User: A phenylalanine sits in a loop just beyond a helix of my target, a transposase from the Rhizobium/Agrobacterium group. How does this nanobody meet it?

Target: MLNADIESWALARAHHIVLNEGLNLAKAAQDLDRKRSRSLVYELRKVITAAIVEAHAASFDPDGVQR

Starting nanobody: QVQLQESGGGLVQAGGSLRLSCAASGSFDRIVLMGWYRQAPGKEREFVAGIVGEDFIKYADSVKGRFTISRDNAKNTVYLQMNSLKPEDTAVYYCAVLTISFGGPDSPGVDVRYYWGQGTQVTVSS

Reply: That residue, target Phe60, lies against binder Leu33, Phe47, Val52, Phe56 and Lys58, and its backbone hydrogen-bonds to binder Tyr37. The CDR3 loop reaches along the helix to target Tyr42. Numbering is sequential, without an antibody scheme. Every structure and binding verdict here is a prediction from a modelled interface, not a measurement.

User: In the first round, do I100Q, G104V and P108R damage the interface?

Reply: Yes, predicted binding suffers, so the starting design remains the current lead. In CDR3, Gln100 still meets target Val53 but brings a polar amide to a greasy contact. Val104 only grazes target Tyr42, and Arg108 finds no steady partner. The mismatch at 100 is plausible, though not isolated.

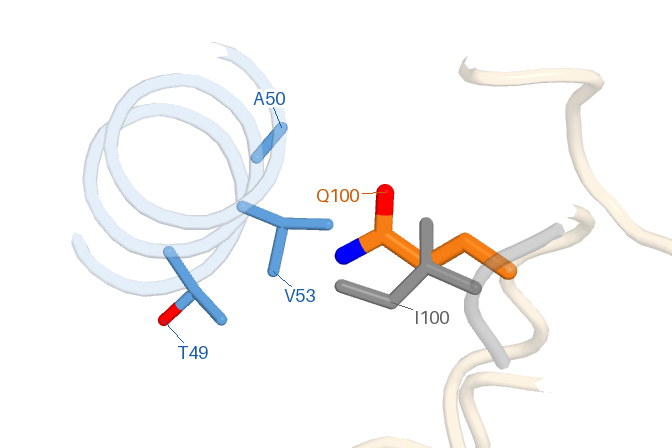
I100Q near target Thr49, Ala50 and Val53, with the old side chain gray, the new one orange and target residues blue. Here and below, any dashes link polar atoms that lie close in one sampled model; the text counts only contacts that most of the models share.

User: Quick check on G50Y, F56L and P105S: gain, loss or wash?

Reply: A predicted loss. In CDR2, Phe56 spans target Asn3, Ala4, Ile6, Trp9, Ala58 and Phe60; the smaller leucine keeps only Trp9 and Ala58. Tyr50 reaches target Ala58 and Pro62, but the pose shifts and binder Leu33 and Tyr37 lose their hold on Phe60. Ser105 also drops proline's backbone hydrogen bond to target Arg45.

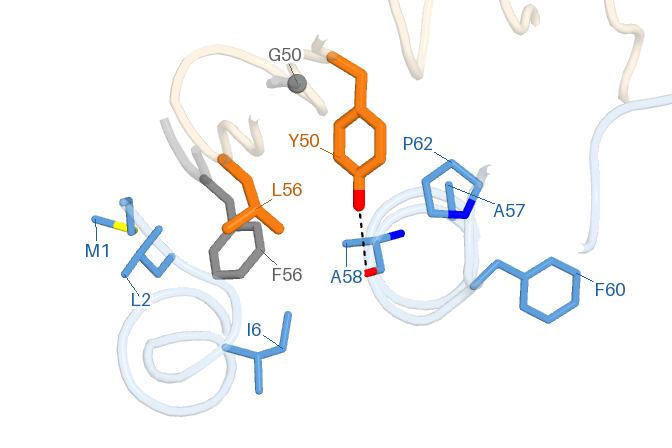
F56L and G50Y with target Ile6, Ala58, Phe60 and Pro62.

User: What happens with F102L, D111N and Y114K?

Reply: Predicted binding decreases. Leu102 still rests on target Lys46 and Thr49. Neutral Asn111, however, gives up the salt bridge to target Arg67, and Lys114 loses tyrosine's packing against target Pro62 and Val65. Either loss could contribute.

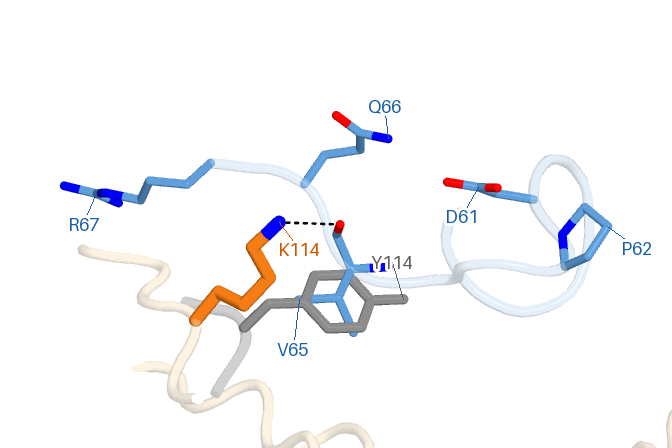
Y114K beside target Pro62, Val65 and Gln66.

User: Pick the word for V32Y with G53N: stronger or weaker?

Reply: Much weaker in the prediction, with no reliable pose. Binder Val32, in CDR1, and Gly53, in CDR2, both start beside target Glu54. A bulky tyrosine may crowd that helix, but there are no new contacts to confirm it.

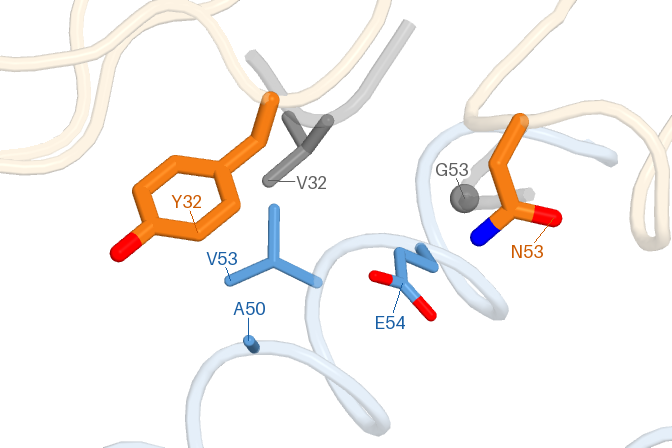
V32Y and G53N near target Ala50, Val53 and Glu54.

User: Suppose I57L and F102I go in. An upgrade?

Reply: No, a large predicted downgrade, and the binder's placement becomes uncertain. Ile57 bonds backbone to backbone with target Asn3, which leucine could also do in principle. Isoleucine at 102 branches near the backbone and may fit target Lys46 and Thr49 less well than a flat ring.

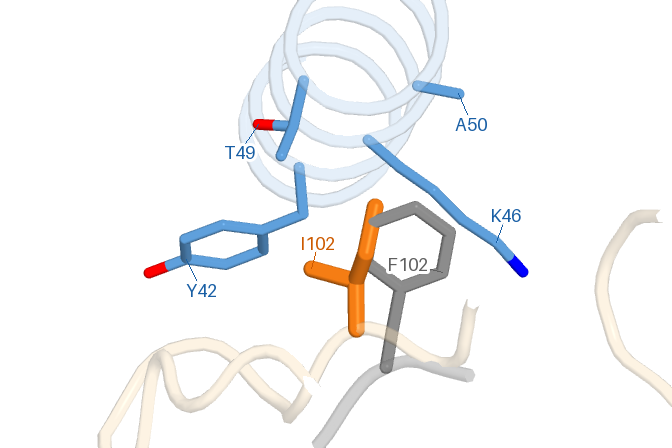
F102I near target Tyr42, Lys46 and Thr49.

User: True or false: G50F, F56D and I57T strengthen binding.

Reply: False; modelled binding gets far weaker, and no convincing complex forms. Asp56 puts a charge where a ring covered target Ile6, Trp9 and Phe60, which is probably costly. Phe50 adds bulk beside Phe60, and Thr57 changes the residue bonded to target Asn3, so the blame may be shared.

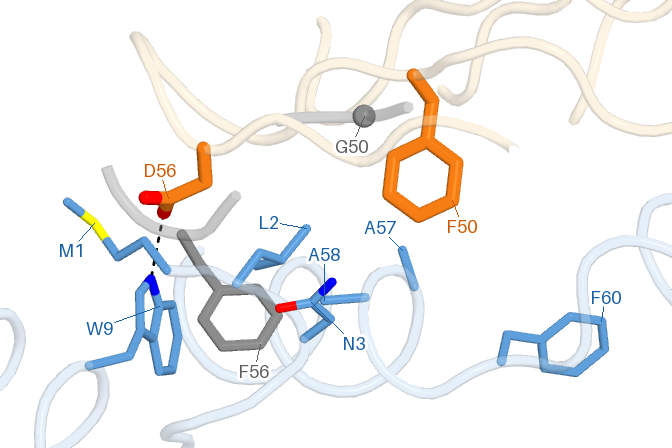
F56D and G50F with target Asn3, Trp9, Ala58 and Phe60.

User: Do I51T and F102K harm the interface?

Reply: Yes, predicted binding suffers badly, leaving no dependable pose. Binder Ile51 only brushes target Phe60, though a polar replacement might unsettle the nanobody's core. Lys102 trades a ring for a positive charge beside target Lys46, inviting repulsion.

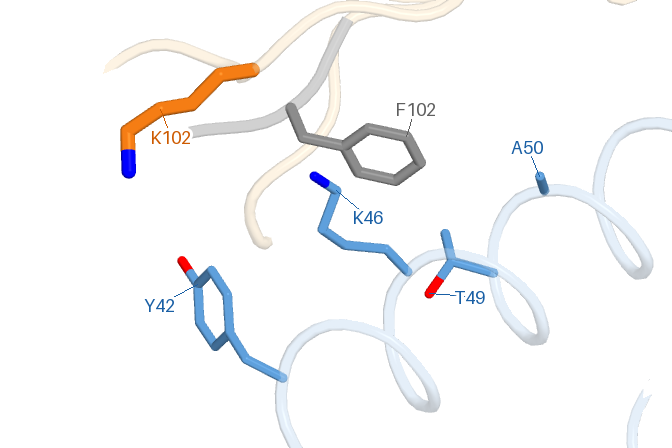
F102K near target Lys46, Thr49 and Ala50.

User: L33V and R113A: gain, loss or wash?

Reply: A loss, as computed. Ala113 removes a like charge near target Arg67, which sounds helpful. But the shorter Val33 leaves target Phe60 and hardly reaches Ala57. The pose shifts, and despite new contacts elsewhere, binder Tyr37, Phe47 and Val52 also lose Phe60. Leucine's reach seems to help seat that ring.

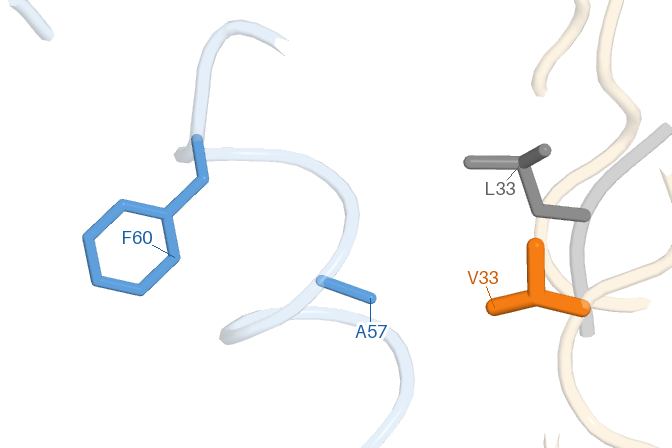
L33V beside target Ala57 and Phe60.

User: What do G53H, F56Y and Y114S do to binding?

Reply: Predicted binding increases, and this becomes the current lead. Where glycine offered almost nothing, His53 lies against target Trp9, Arg13 and Glu54, hydrogen-bonding to the glutamate. Tyr56 preserves broad aromatic coverage of target Ile6, Trp9, Ala58 and Phe60. Ser114 leaves target Pro62 but hydrogen-bonds to the Val65 backbone. The three share the credit.

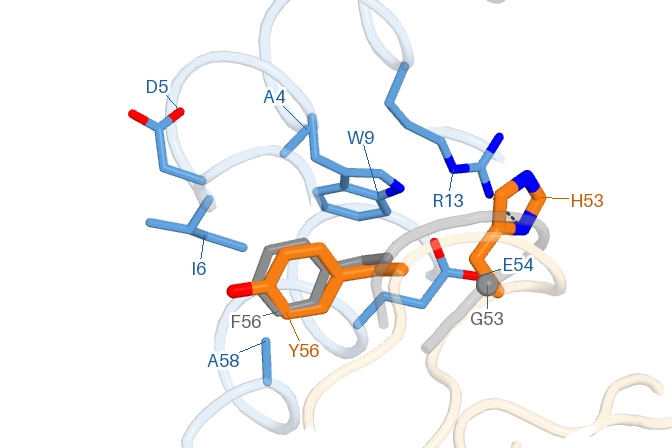
F56Y and G53H with target Ile6, Trp9, Arg13 and Glu54.

User: Stronger or weaker with Y56V, G103Y and G104V?

Reply: Far weaker than the current lead, by prediction. Little Val56 keeps only target Trp9, and binder Asp55 loses its hydrogen bond to that residue. Replacing the CDR3 glycines also removes their contacts with target Tyr42, including a backbone hydrogen bond from 103.

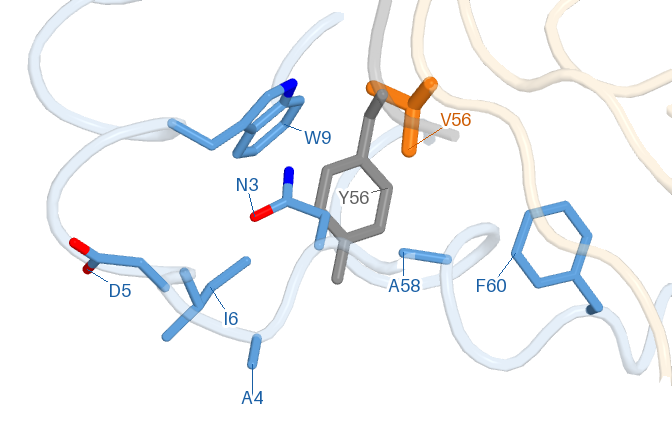
Y56V with target Ile6, Trp9, Ala58 and Phe60.

User: Would I51V, G103E and P105V be an upgrade?

Reply: No, more of a wash in the model, so the current lead stands. Val51 still skims target Phe60, and Val105 takes over proline's contact with target Tyr42. Glu103 loses the backbone hydrogen bond to Tyr42, suggesting that bond is dispensable.

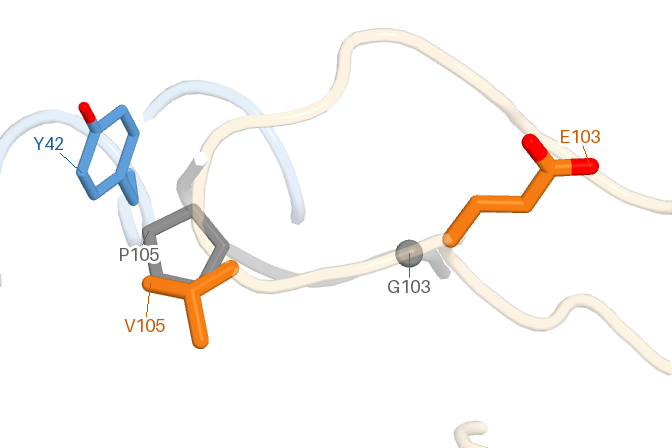
P105V and G103E beside target Tyr42.

User: True or false: I100Y, G104V and P105M strengthen binding.

Reply: False; predicted binding weakens. Tyr100 extends from target Val53 to Thr49 and Ala50, Met105 adds target Ser39, and Val104 remains at the edge of Tyr42. Yet binder Phe102 loses Thr49, so the larger ring may displace its neighbour. G104V has also appeared only in weaker designs, always alongside other changes.

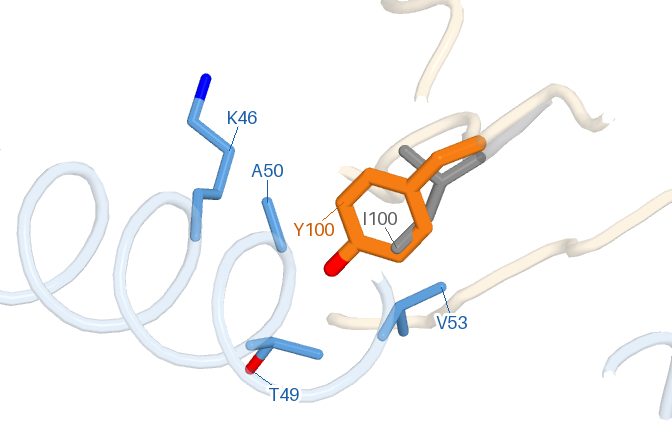
I100Y near target Thr49, Ala50 and Val53.

User: Do I57L and G104R damage the interface?

Reply: No, predicted binding holds, and the current lead is unchanged. Leu57 loses what is by now a faint contact with target Asn3, while Arg104, like glycine, just grazes target Tyr42. This points toward F102I as the earlier problem when paired with I57L, although the background differs.

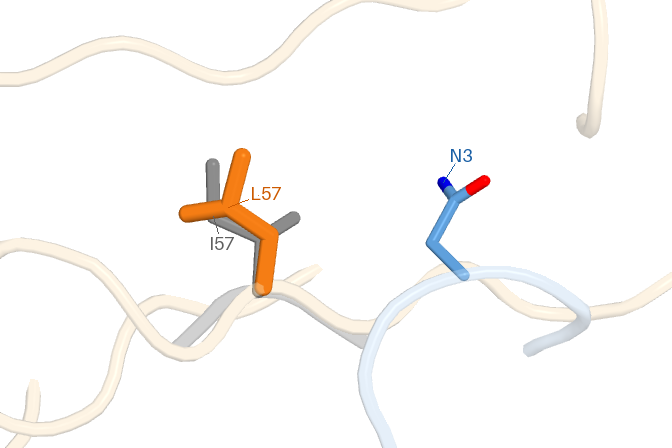
I57L near target Asn3.

User: Gain, loss or wash for Y56E, A96K and S114T?

Reply: A modelled loss. Glu56 retains only target Trp9, and binder Asp55 again loses its hydrogen bond there. Lys96 gains a bond to the target Asp61 backbone, Thr114 keeps the one to Val65, and binder Asp111 pairs with target Arg67. These apparently cannot make up for the missing ring.

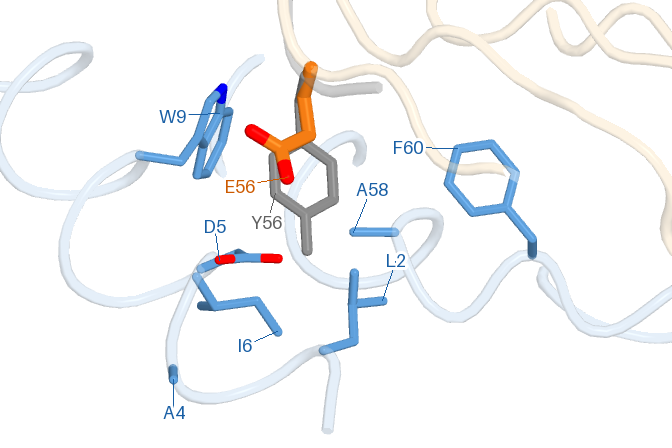
Y56E with target Ile6, Trp9, Ala58 and Phe60.

User: What happens if V32A and Y59F are introduced?

Reply: Computed binding increases, and both carry into the current lead. Ala32 makes lighter contact than valine with target Val53 and Glu54, while binder Ile100 gains target Ala50. Position 59 has no steady target contact either way. A smaller residue at 32 may let the helix settle better, but the contacts do not fully explain the gain.

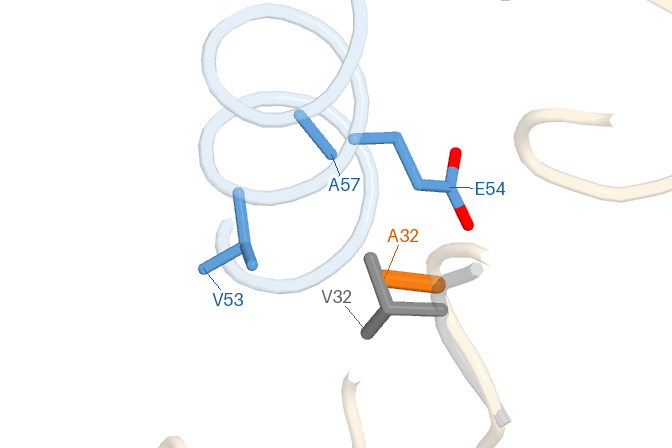
V32A near target Val53, Glu54 and Ala57.

User: Stronger or weaker with E54D, K58R and V110A?

Reply: Stronger, as predicted, making this the current lead. Binder Asp54, like the glutamate before it, has no steady partner. Arg58 keeps lysine's contact with target Phe60, and Ala110 eases off target Thr49. The additions lie elsewhere: binder Leu33 meets target Ala57, and binder Gly104 and Val112 form backbone hydrogen bonds with target Arg45 and Arg67, respectively. CDR3 may sit better, though no substitution is isolated.

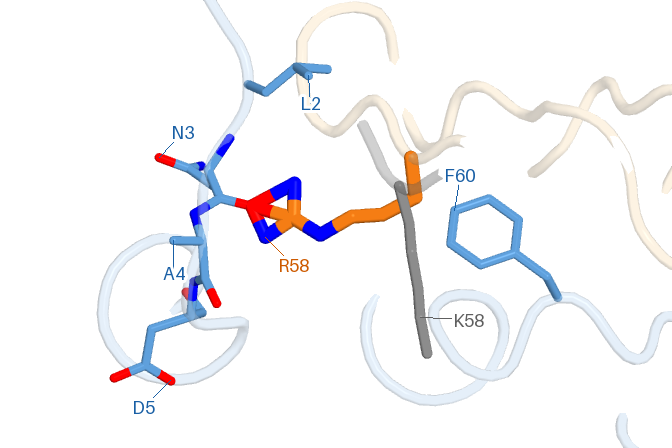
K58R near target Asn3, Asp5 and Phe60.

User: Which design is best overall?

Reply: This one, carrying V32A, G53H, E54D, F56Y, K58R, Y59F, V110A and Y114S. Its modelled interface is confident, and its predicted binding is far better than at the start.

Final nanobody: QVQLQESGGGLVQAGGSLRLSCAASGSFDRIALMGWYRQAPGKEREFVAGIVHDDYIRFADSVKGRFTISRDNAKNTVYLQMNSLKPEDTAVYYCAVLTISFGGPDSPGADVRSYWGQGTQVTVSS

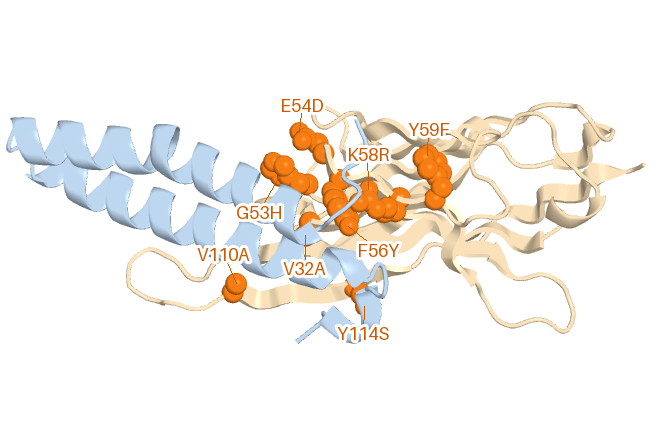
The whole final complex, with the target pale blue, the binder pale orange and side chains that differ from the start as orange spheres.

User: So what does this target want from a binder?

Reply: The predictions favor a snug enclosure of target Phe60 by binder Leu33, Phe47, Val52 and Arg58, with Tyr37 bonding to its backbone. They favor an aromatic ring at binder 56 across target Ile6, Trp9 and Ala58, and histidine at 53 between target Trp9, Arg13 and Glu54.

Along the helix, they favor a small residue at binder 32, isoleucine at 100 against target Ala50 and Val53, and phenylalanine at 102 against Lys46 and Thr49. Binder Ser114 and Trp116 combine packing and hydrogen bonds around target Pro62, Asp63 and Gln66. Binder 57 and 103 to 105 tolerate some changes.

Avoid small or acidic residues at 56, a shorter side chain at 33, large rings at 32 or 50, and isoleucine or lysine at 102. Each accompanied weaker predicted binding, though always in combination with other substitutions.